# Nanobody mutations against a WbqC family protein

The target, a WbqC family protein from Bacteroidota: MEYNFLFQKKEITMKTIIHPTYFPNIEFFSNLLKSKNLIFEINDFYQKQTYRNRASIYGSNGKLKLIIPVSFSSSKKEKLKDIRICNNSNWQKNHLKSIQIAYRSSPYFEFFEDYFIEIFEEKEEFLIDITIKSIAIIFNIIEKDLKFKFTSDYQDNYNSDSDFRNLSIRNRRAKKNLIKPYSQVFETEHGFISNLSVIDLIFNEGLNSVNYFNKTNT

The starting nanobody: EVQLVESGGGLVQAGGSLRLSCAASGFTLGDHNNYWYRQAPGKEREWVAAIKSNGKTAYADSVKGRFTISRDNSKNTVYLQMNSLKPEDTAVYYCNVAIRLNLFLKLSYWGQGTQVTVSS

Predicted starting complex, target first:
């Protein structure tokens, strides 16, 4: 009976507590890939101007933000899991068009384009349904399994090695040694733009995007 | 009872050609995306080529223009034609299929691999 082995295996699995974000940036995504026990924090309060509802890609004029419109009032604190998408605009079509225009000339666009259609075909009521779908599609594209749980309640404190909730804040400086340059569609016009959505890397590097993350750690 | 069986590896001189085959049983190969990966000694496994169920293909930069992936649905087999082989192509080559059950769940099957050795 290997009871001690199974029990010991559970004891060394470190939690990763992190907000689900929209088409996560490279720094954020590297932490998803390293996670062995991923727990999405959905019980924290929603904050404006964060990656909880926005992503950055490389458009023809430089950095382009994709922002999911949400119904939110600053006079009412709402948990992330309860934030509703504001679907009275064509934001899904606009985001898809922006991705298509930005990456149509990338090496892997035609191969990966149809993976994004599912995300934008159906209207979703809740923000976390879109952000988690965006993460799941990326894992599907790179042929990695996405396994996760949700927080059951909000806790102020976790072990510092497990608490990654600061990664959803937009105005953080990413560590430069984690964001090594790679080819980008418009780099001759606007230079290298670091820490964009991981879809920028995927459209340019294809399935070997996983090896990009392995090289940054070795 | 899904099985993937690679064949066609061997020893070849630089500049030569090989054709790898991956025969599938227990499922219809053409309904899913099919991949070739390779792993050289002491290195991480790397992606080489892909063919989607709709027939679209993609290649790693290191093999583009030299390698061609194709599929024969009547034989339930995927191929990798490797031309202009270099010593750097020396590796064990693996066939892979991903069977997607839903957005969050897929099953990934691997063959046992076939050795390709390119001598200078």
């Amino acid at each position: 009976m290997e009871y001690n082995f199974l029990f010991q295996k559970k004891e060394i699995t470190m939690k990763t507590i992190i907000h689900p974000t929209y088409f996560p940036n490279i720094e954020f995504f590297s932490n998803l890939l390293k996670s062995k026990n991923l727990i999405f924090e959905i019980n924290d309060f929603y904050q404006k101007q964060t990656y909880r509802n926005r992503a950055s890609i490389y458009g023809s004029n430089g950095k382009l933000k994709l922002i999911i419109p949400v119904s939110f009032s600053s006079s009412k604190k709402e948990k992330l899991k309860d934030i509703r998408i504001c679907n009275n605009s064509n934001w899904q079509k606009n985001h898809l068009k922006s991705i298509q225009i930005a990456y149509r000339s990338s090496p892997y666009f035609e191969f990966f384009e149809d993976y994004f259609i599912e995300i934008f075909e159906e209207k979703e009521e809740f923000l976390i349904d879109i952000t988690i779908k965006s993460i799941a599609i990326i894992f599907n594209i790179i042929e990695k399994d996405l396994k996760f749980k949700f927080t059951s309640d909000y806790q102020d404190n976790y072990n510092s090695d497990s608490d990654f909730r600061n990664l959803s804040i937009r105005n953080r400086r990413a560590k430069k040694n984690l964001i090594k340059p790679y080819s980008q569609v418009f780099e001759t016009e606007h230079g290298f733009i670091s820490n964009l959505s991981v879809i920028d890397l995927i459209f340019n590097e294809g399935l070997n995007s996983v090896n990009y993350f392995n090289k940054t750690n070795t | 009872e899904v099985q993937l069986v690679e064949s066609g590896g061997g020893l070849v001189q630089a500049g030569g050609s090989l054709r790898l085959s991956c025969a599938a049983s227990g499922f219809t190969l053409g309904d899913h995306n099919n991949y070739w990966y390779r792993q050289a000694p002491g290195k991480e496994r790397e992606w080489v080529a892909a063919i989607k169920s709709n027939g679209k293909t993609a290649y790693a930069d290191s093999v583009k223009g030299r390698f061609t992936i194709s599929r024969d649905n009547s034989k339930n087999t995927v191929y990798l034609q490797m031309n202009s082989l270099k010593p750097e192509d020396t590796a064990v080559y693996y066939c892979n299929v991903a069977i997607r059950l839903n957005l969050f769940l897929k099953l990934s099957y691997w063959g046992q691999g076939t050795q390709v050795t390119v001598s200078s």

Both chains are numbered sequentially, without an antibody numbering scheme. All structures and binding changes here are computed, not measured.

The site includes a helical face bearing the target's Phe111, Asp114 and Tyr115, a stretch from Ala136 into the Glu143–Phe148 loop, and a patch around Leu207. The binder's CDR2 meets the first, CDR3 the second and framework Trp47 the third. Each round mutates the best design so far, called the reference.

## Round 1

Does Lys106 to Arg in CDR3 improve predicted binding, or is it a liability?

Result: It improves predicted binding, and the variant becomes the reference. Lysine forms salt bridges with the target's Glu143 and Asp145. Arginine keeps the Asp145 bridge, hydrogen-bonds to the Glu143 backbone and lies against Glu143 and Lys144. Its broad guanidinium group may be better at engaging the loop's backbone.

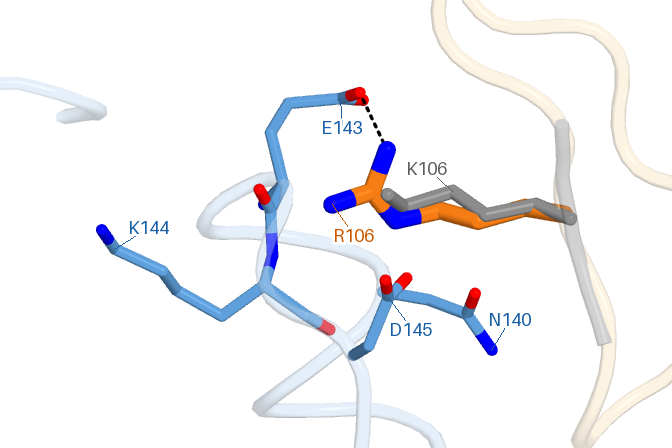
Lys106 to Arg near the target's Asn140, Glu143, Lys144 and Asp145, with the old side chain gray, the new one orange and target residues blue. Only one of the repeated predictions is pictured each time, with dashes for its possible hydrogen bonds; some don't hold up in repeat predictions, and the text doesn't count them.

## Round 2

What does Ala50 to Pro in CDR2 do to predicted binding?

Result: It impairs it, so the reference stands. Both residues rest against the target's Phe111, and the binder's Asn54 even gains a hydrogen bond to the target's Asp114. The contacts do not explain the loss, though proline may strain the binder's strand.

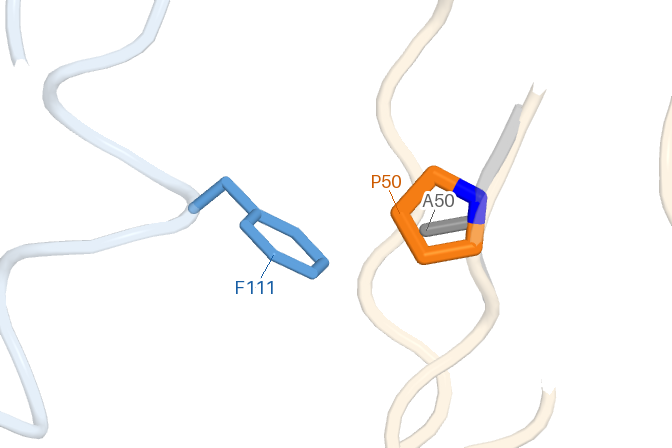
Ala50 to Pro beside the target's Phe111.

## Round 3

In what direction, if any, would Tyr35 to Asn, Lys56 to His and Phe104 to Asn together move predicted binding?

Result: Sharply downward, and none is kept. In CDR1, Asn35 preserves the hydrogen bond to the target's Glu143 but loses tyrosine's packing against Glu143 and Leu207. Position 56 in CDR2 stays marginal. In CDR3, Asn104 gives up phenylalanine's fit against the target's Ile132, Ala136 and Phe148. Losing aromatic surface is a plausible cause, but no single mutation can be blamed.

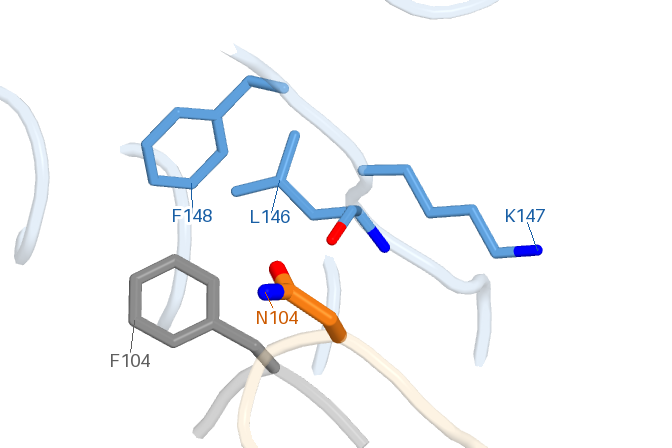
Phe104 to Asn near the target's Leu146, Lys147 and Phe148, with the old binder laid onto the new pose.

## Round 4

Which direction does predicted binding move with Arg106 to Asn?

Result: It stays about flat, and arginine remains. The salt bridge to the target's Asp145 disappears, but asparagine hydrogen-bonds to Asn140 and, through its backbone, to Asp145. The binder's Phe104 also gains a backbone hydrogen bond with the target's Leu146. Hydrogen bonding along this loop apparently can substitute for charge.

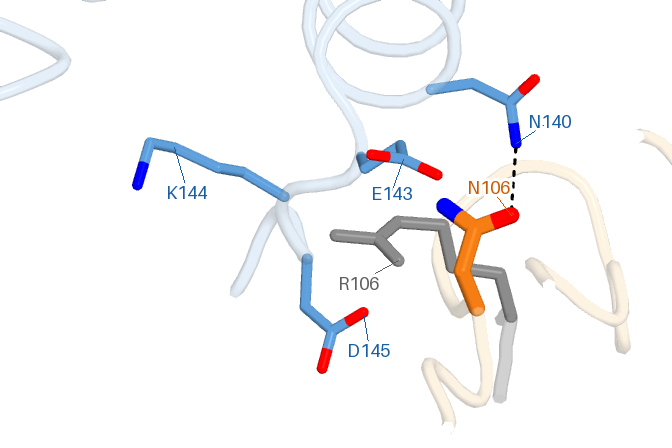
Arg106 to Asn near the target's Asn140, Glu143, Lys144 and Asp145.

## Round 5

Is Arg100 to Ser in CDR3 predicted to help binding, or is it a liability?

Result: Neither; it is roughly neutral and is not kept. Arginine forms a salt bridge with the target's Glu118, whereas serine finds no lasting partner. That bridge seems to contribute little.

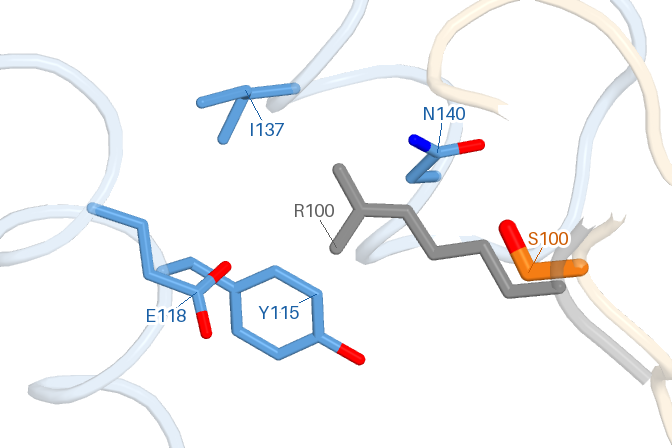
Arg100 to Ser near the target's Tyr115, Glu118, Ile137 and Asn140.

## Round 6

Explain what Ala58 to Tyr in CDR2 does to predicted binding.

Result: It impairs it greatly, so alanine stays. Alanine nestles against the target's Tyr108 and Phe111. Tyrosine instead meets Glu110 and Phe111, hydrogen-bonding to the latter's backbone. Despite further new contacts, the binder's Asn33 loses the target's Tyr115 and its Leu103 loses Ala136. The large ring probably shifts the binder out of its fit.

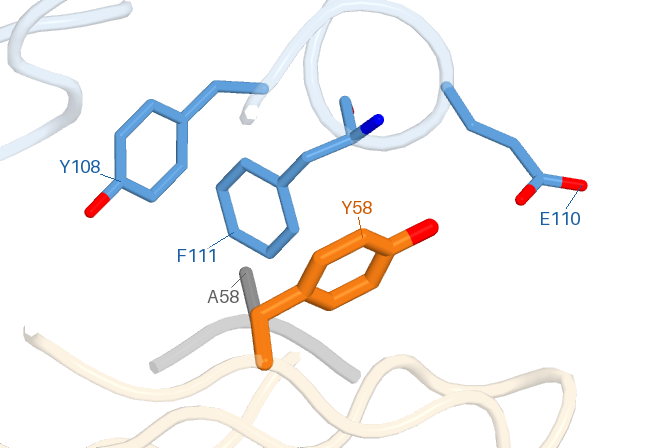
Ala58 to Tyr near the target's Tyr108, Glu110 and Phe111.

## Round 7

In what direction, if any, would Arg100 to Lys move predicted binding?

Result: Upward, giving a new reference. Lysine drops the salt bridge and only brushes the target's Glu118 and Asn140, so its own contacts do not explain the gain. Elsewhere, the binder's Asn54 hydrogen-bonds to Asp114, and its Phe104 and Leu105 engage the target's Leu146 backbone and Asp145, respectively. Lysine may let CDR3 settle differently; since serine was neutral, simply removing arginine seems insufficient.

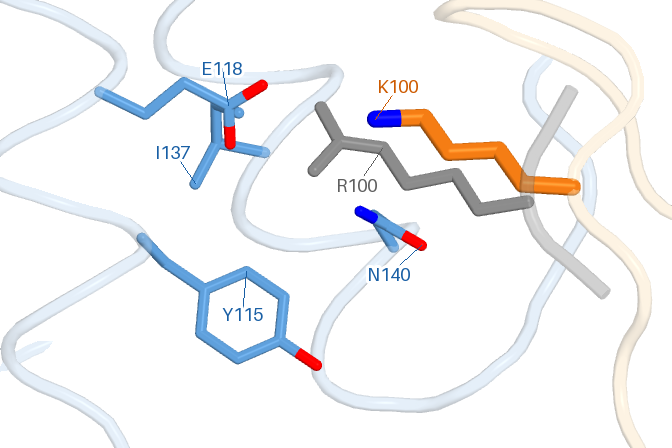
Arg100 to Lys near the target's Tyr115, Glu118, Ile137 and Asn140.

## Round 8

Which way does predicted binding go with Lys56 to Gly?

Result: Essentially nowhere, and the reference is unchanged. Lys56, which now forms a salt bridge with the target's Asp114, gives way to a glycine that only grazes Phe111. The binder's Asn54 also loses its bond to Asp114. These contacts appear dispensable, perhaps because the binder's Lys52 already pairs with that aspartate.

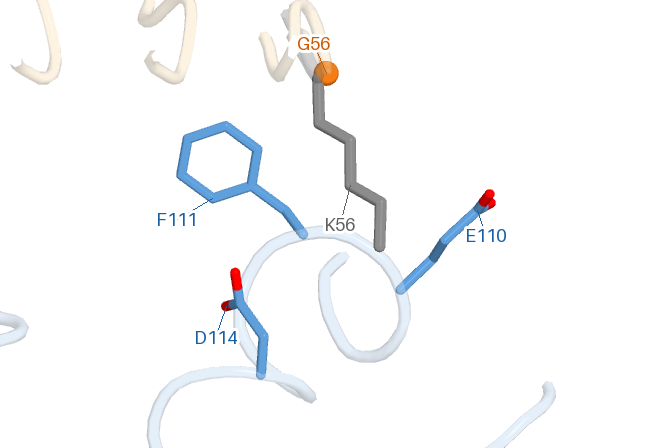
Lys56 to Gly near the target's Glu110, Phe111 and Asp114.

## Round 9

Do Asn54 to Gly, Asn96 to Arg and Leu103 to Ser together improve predicted binding, or are they a liability?

Result: They are a large liability and are discarded. Gly54 in CDR2 loses the hydrogen bond to the target's Asp114. In CDR3, Arg96 gains packing and a hydrogen bond at the target's Glu143, while Ser103 scarcely reaches Ala136, against which leucine sat. The binder's Phe104 also leaves the target's Ile132. Reduced hydrophobic contact may matter, but the mutations' effects cannot be separated.

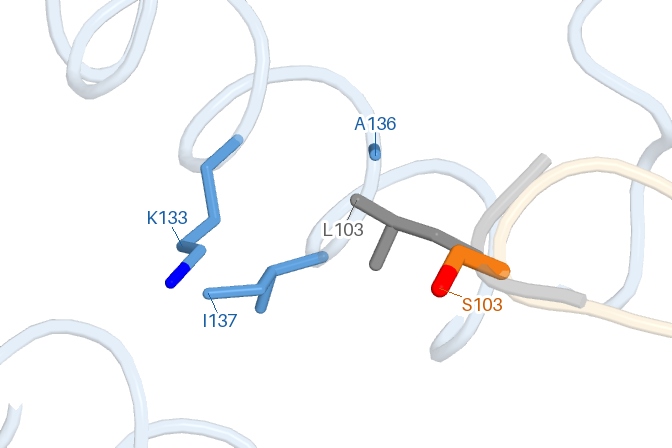
Leu103 to Ser near the target's Lys133, Ala136 and Ile137.

## Round 10

What effect is Arg106 to Lys expected to have on binding?

Result: It impairs predicted binding, so arginine is retained. In this reference, arginine hydrogen-bonds to the target's Asn140 and Lys144 backbone and forms a salt bridge with Asp145. Lysine offers only a salt bridge to Glu143, and the binder's Phe104 loses its backbone bond with the target's Leu146. Together with rounds 1 and 4, this suggests that hydrogen bonding matters more here than charge alone.

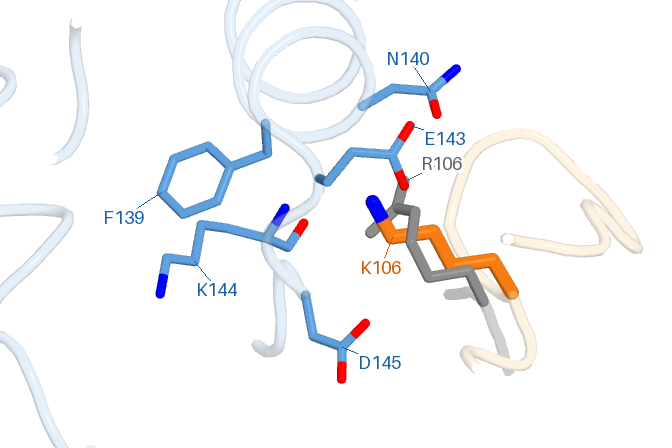
Arg106 to Lys near the target's Phe139, Asn140, Glu143, Lys144 and Asp145.

## Round 11

Where would Tyr35 to Arg, Lys52 to Glu and Phe104 to Lys together take predicted binding?

Result: Far downward, and the set is dropped. The model cannot place this variant reliably, so its contacts are unknown. In the reference, Tyr35 meets the target's Glu143 and Leu207, Lys52 in CDR2 pairs with Asp114, and Phe104 occupies a hydrophobic patch. Glutamate could repel Asp114, and charges may suit the aromatic positions poorly, but individual effects are unresolved.

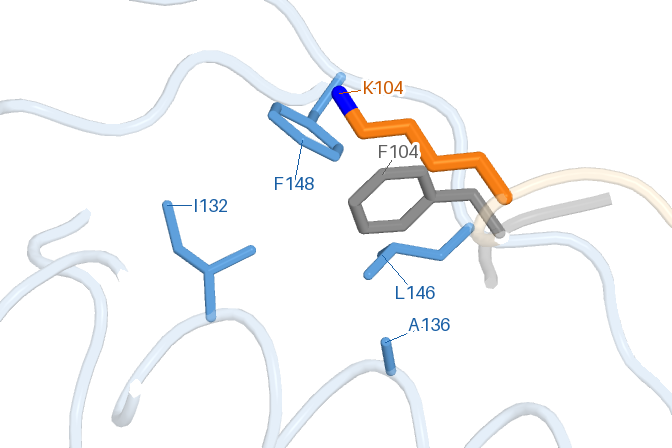
Phe104 to Lys near the target's Ile132, Ala136, Leu146 and Phe148, with the variant laid onto the earlier design's pose.

## Round 12

Which direction does predicted binding move with Tyr59 to Phe in CDR2?

Result: It stays about level, and tyrosine remains. Either residue hydrogen-bonds to the target's Tyr108 through its own backbone, which likely makes the hydroxyl unnecessary.

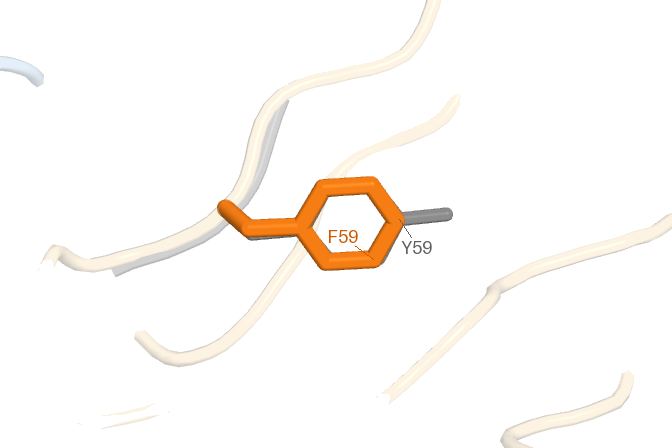
Tyr59 to Phe, with no target residue close enough to be drawn.

## Round 13

Do Thr57 to Ile, Ala98 to Val and Phe104 to Tyr together improve predicted binding, or are they a liability?

Result: They improve it, and all three enter the reference. Position 57 in CDR2 still only skims the target's Phe111. In CDR3, Val98 presses against Glu143, which alanine hardly reached. Tyr104 loses the target's Ile132 but keeps Ala136, Leu146 and Phe148. The binder's Lys100 gains hydrogen bonds to the target's Asn140, and its Asn33 switches from Tyr115 to Glu143. A closer fit around Asn140 and Glu143 may help, though the credit belongs to the set.

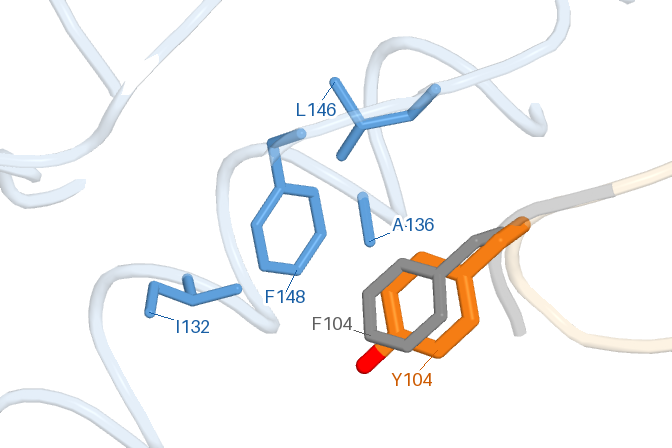
Phe104 to Tyr near the target's Ile132, Ala136, Leu146 and Phe148.

## Round 14

Explain what Val98 to Tyr does to predicted binding.

Result: It impairs it, so valine stays. Tyrosine keeps contact with the target's Glu143 and adds packing and hydrogen bonds at Asn140. However, the binder's Lys100 loses its own bonds to Asn140, and its Asn33 swings back to the target's Tyr115. The ring seems to displace useful neighbors.

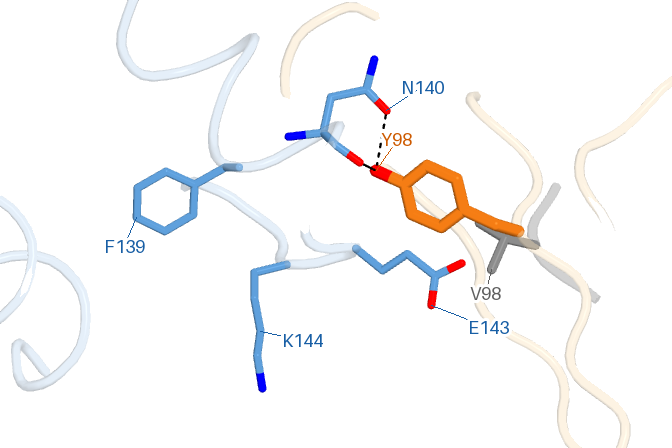
Val98 to Tyr near the target's Phe139, Asn140, Glu143 and Lys144.

## Round 15

In what direction, if any, would Lys52 to Arg move predicted binding?

Result: It stays about where it was, and lysine remains. Both residues lie against the target's Phe111 and Tyr115, hydrogen-bond to the Phe111 backbone and form a salt bridge with Asp114. Either long, positive side chain appears to serve.

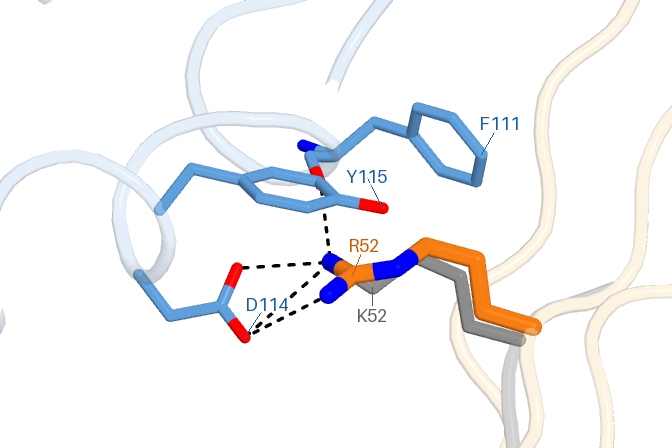
Lys52 to Arg near the target's Phe111, Asp114 and Tyr115.

## The best design

The best design is the round 13 reference: EVQLVESGGGLVQAGGSLRLSCAASGFTLGDHNNYWYRQAPGKEREWVAAIKSNGKIAYADSVKGRFTISRDNSKNTVYLQMNSLKPEDTAVYYCNVVIKLNLYLRLSYWGQGTQVTVSS

It carries Thr57 to Ile, Ala98 to Val, Arg100 to Lys, Phe104 to Tyr and Lys106 to Arg. It is predicted to bind far better than the starting nanobody, with a confidently modelled interface.

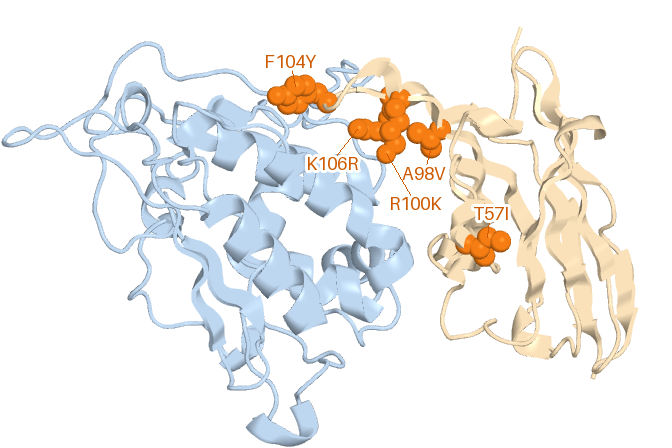
The whole final complex, with the target pale blue, the binder pale orange and side chains that differ from the start shown as orange spheres.

## What this target wants

Along the target's Asn140–Asp145 stretch, the predictions favor hydrogen-bonding partners: arginine or asparagine over lysine at binder position 106, and lysine at 100, with a compact residue such as valine at 98. The best design covers the target's Ala136, Leu146 and Phe148 with Leu103 and an aromatic ring at 104, and meets Glu143 and Leu207 with Tyr35. These three binder positions were changed only in combinations, so their individual importance is inferred.

Around the target's Phe111, the predictions favor alanine at binder positions 50 and 58, and lysine or arginine at 52 to pair with Asp114. The binder's Trp47 holds the Tyr108–Leu207 patch but is untested, while its Lys56 side chain and Tyr59 hydroxyl look dispensable.

The predictions argue against proline at binder position 50, bulky rings at 58 or 98, and combinations that put small polar or charged residues at 35, 103 or 104.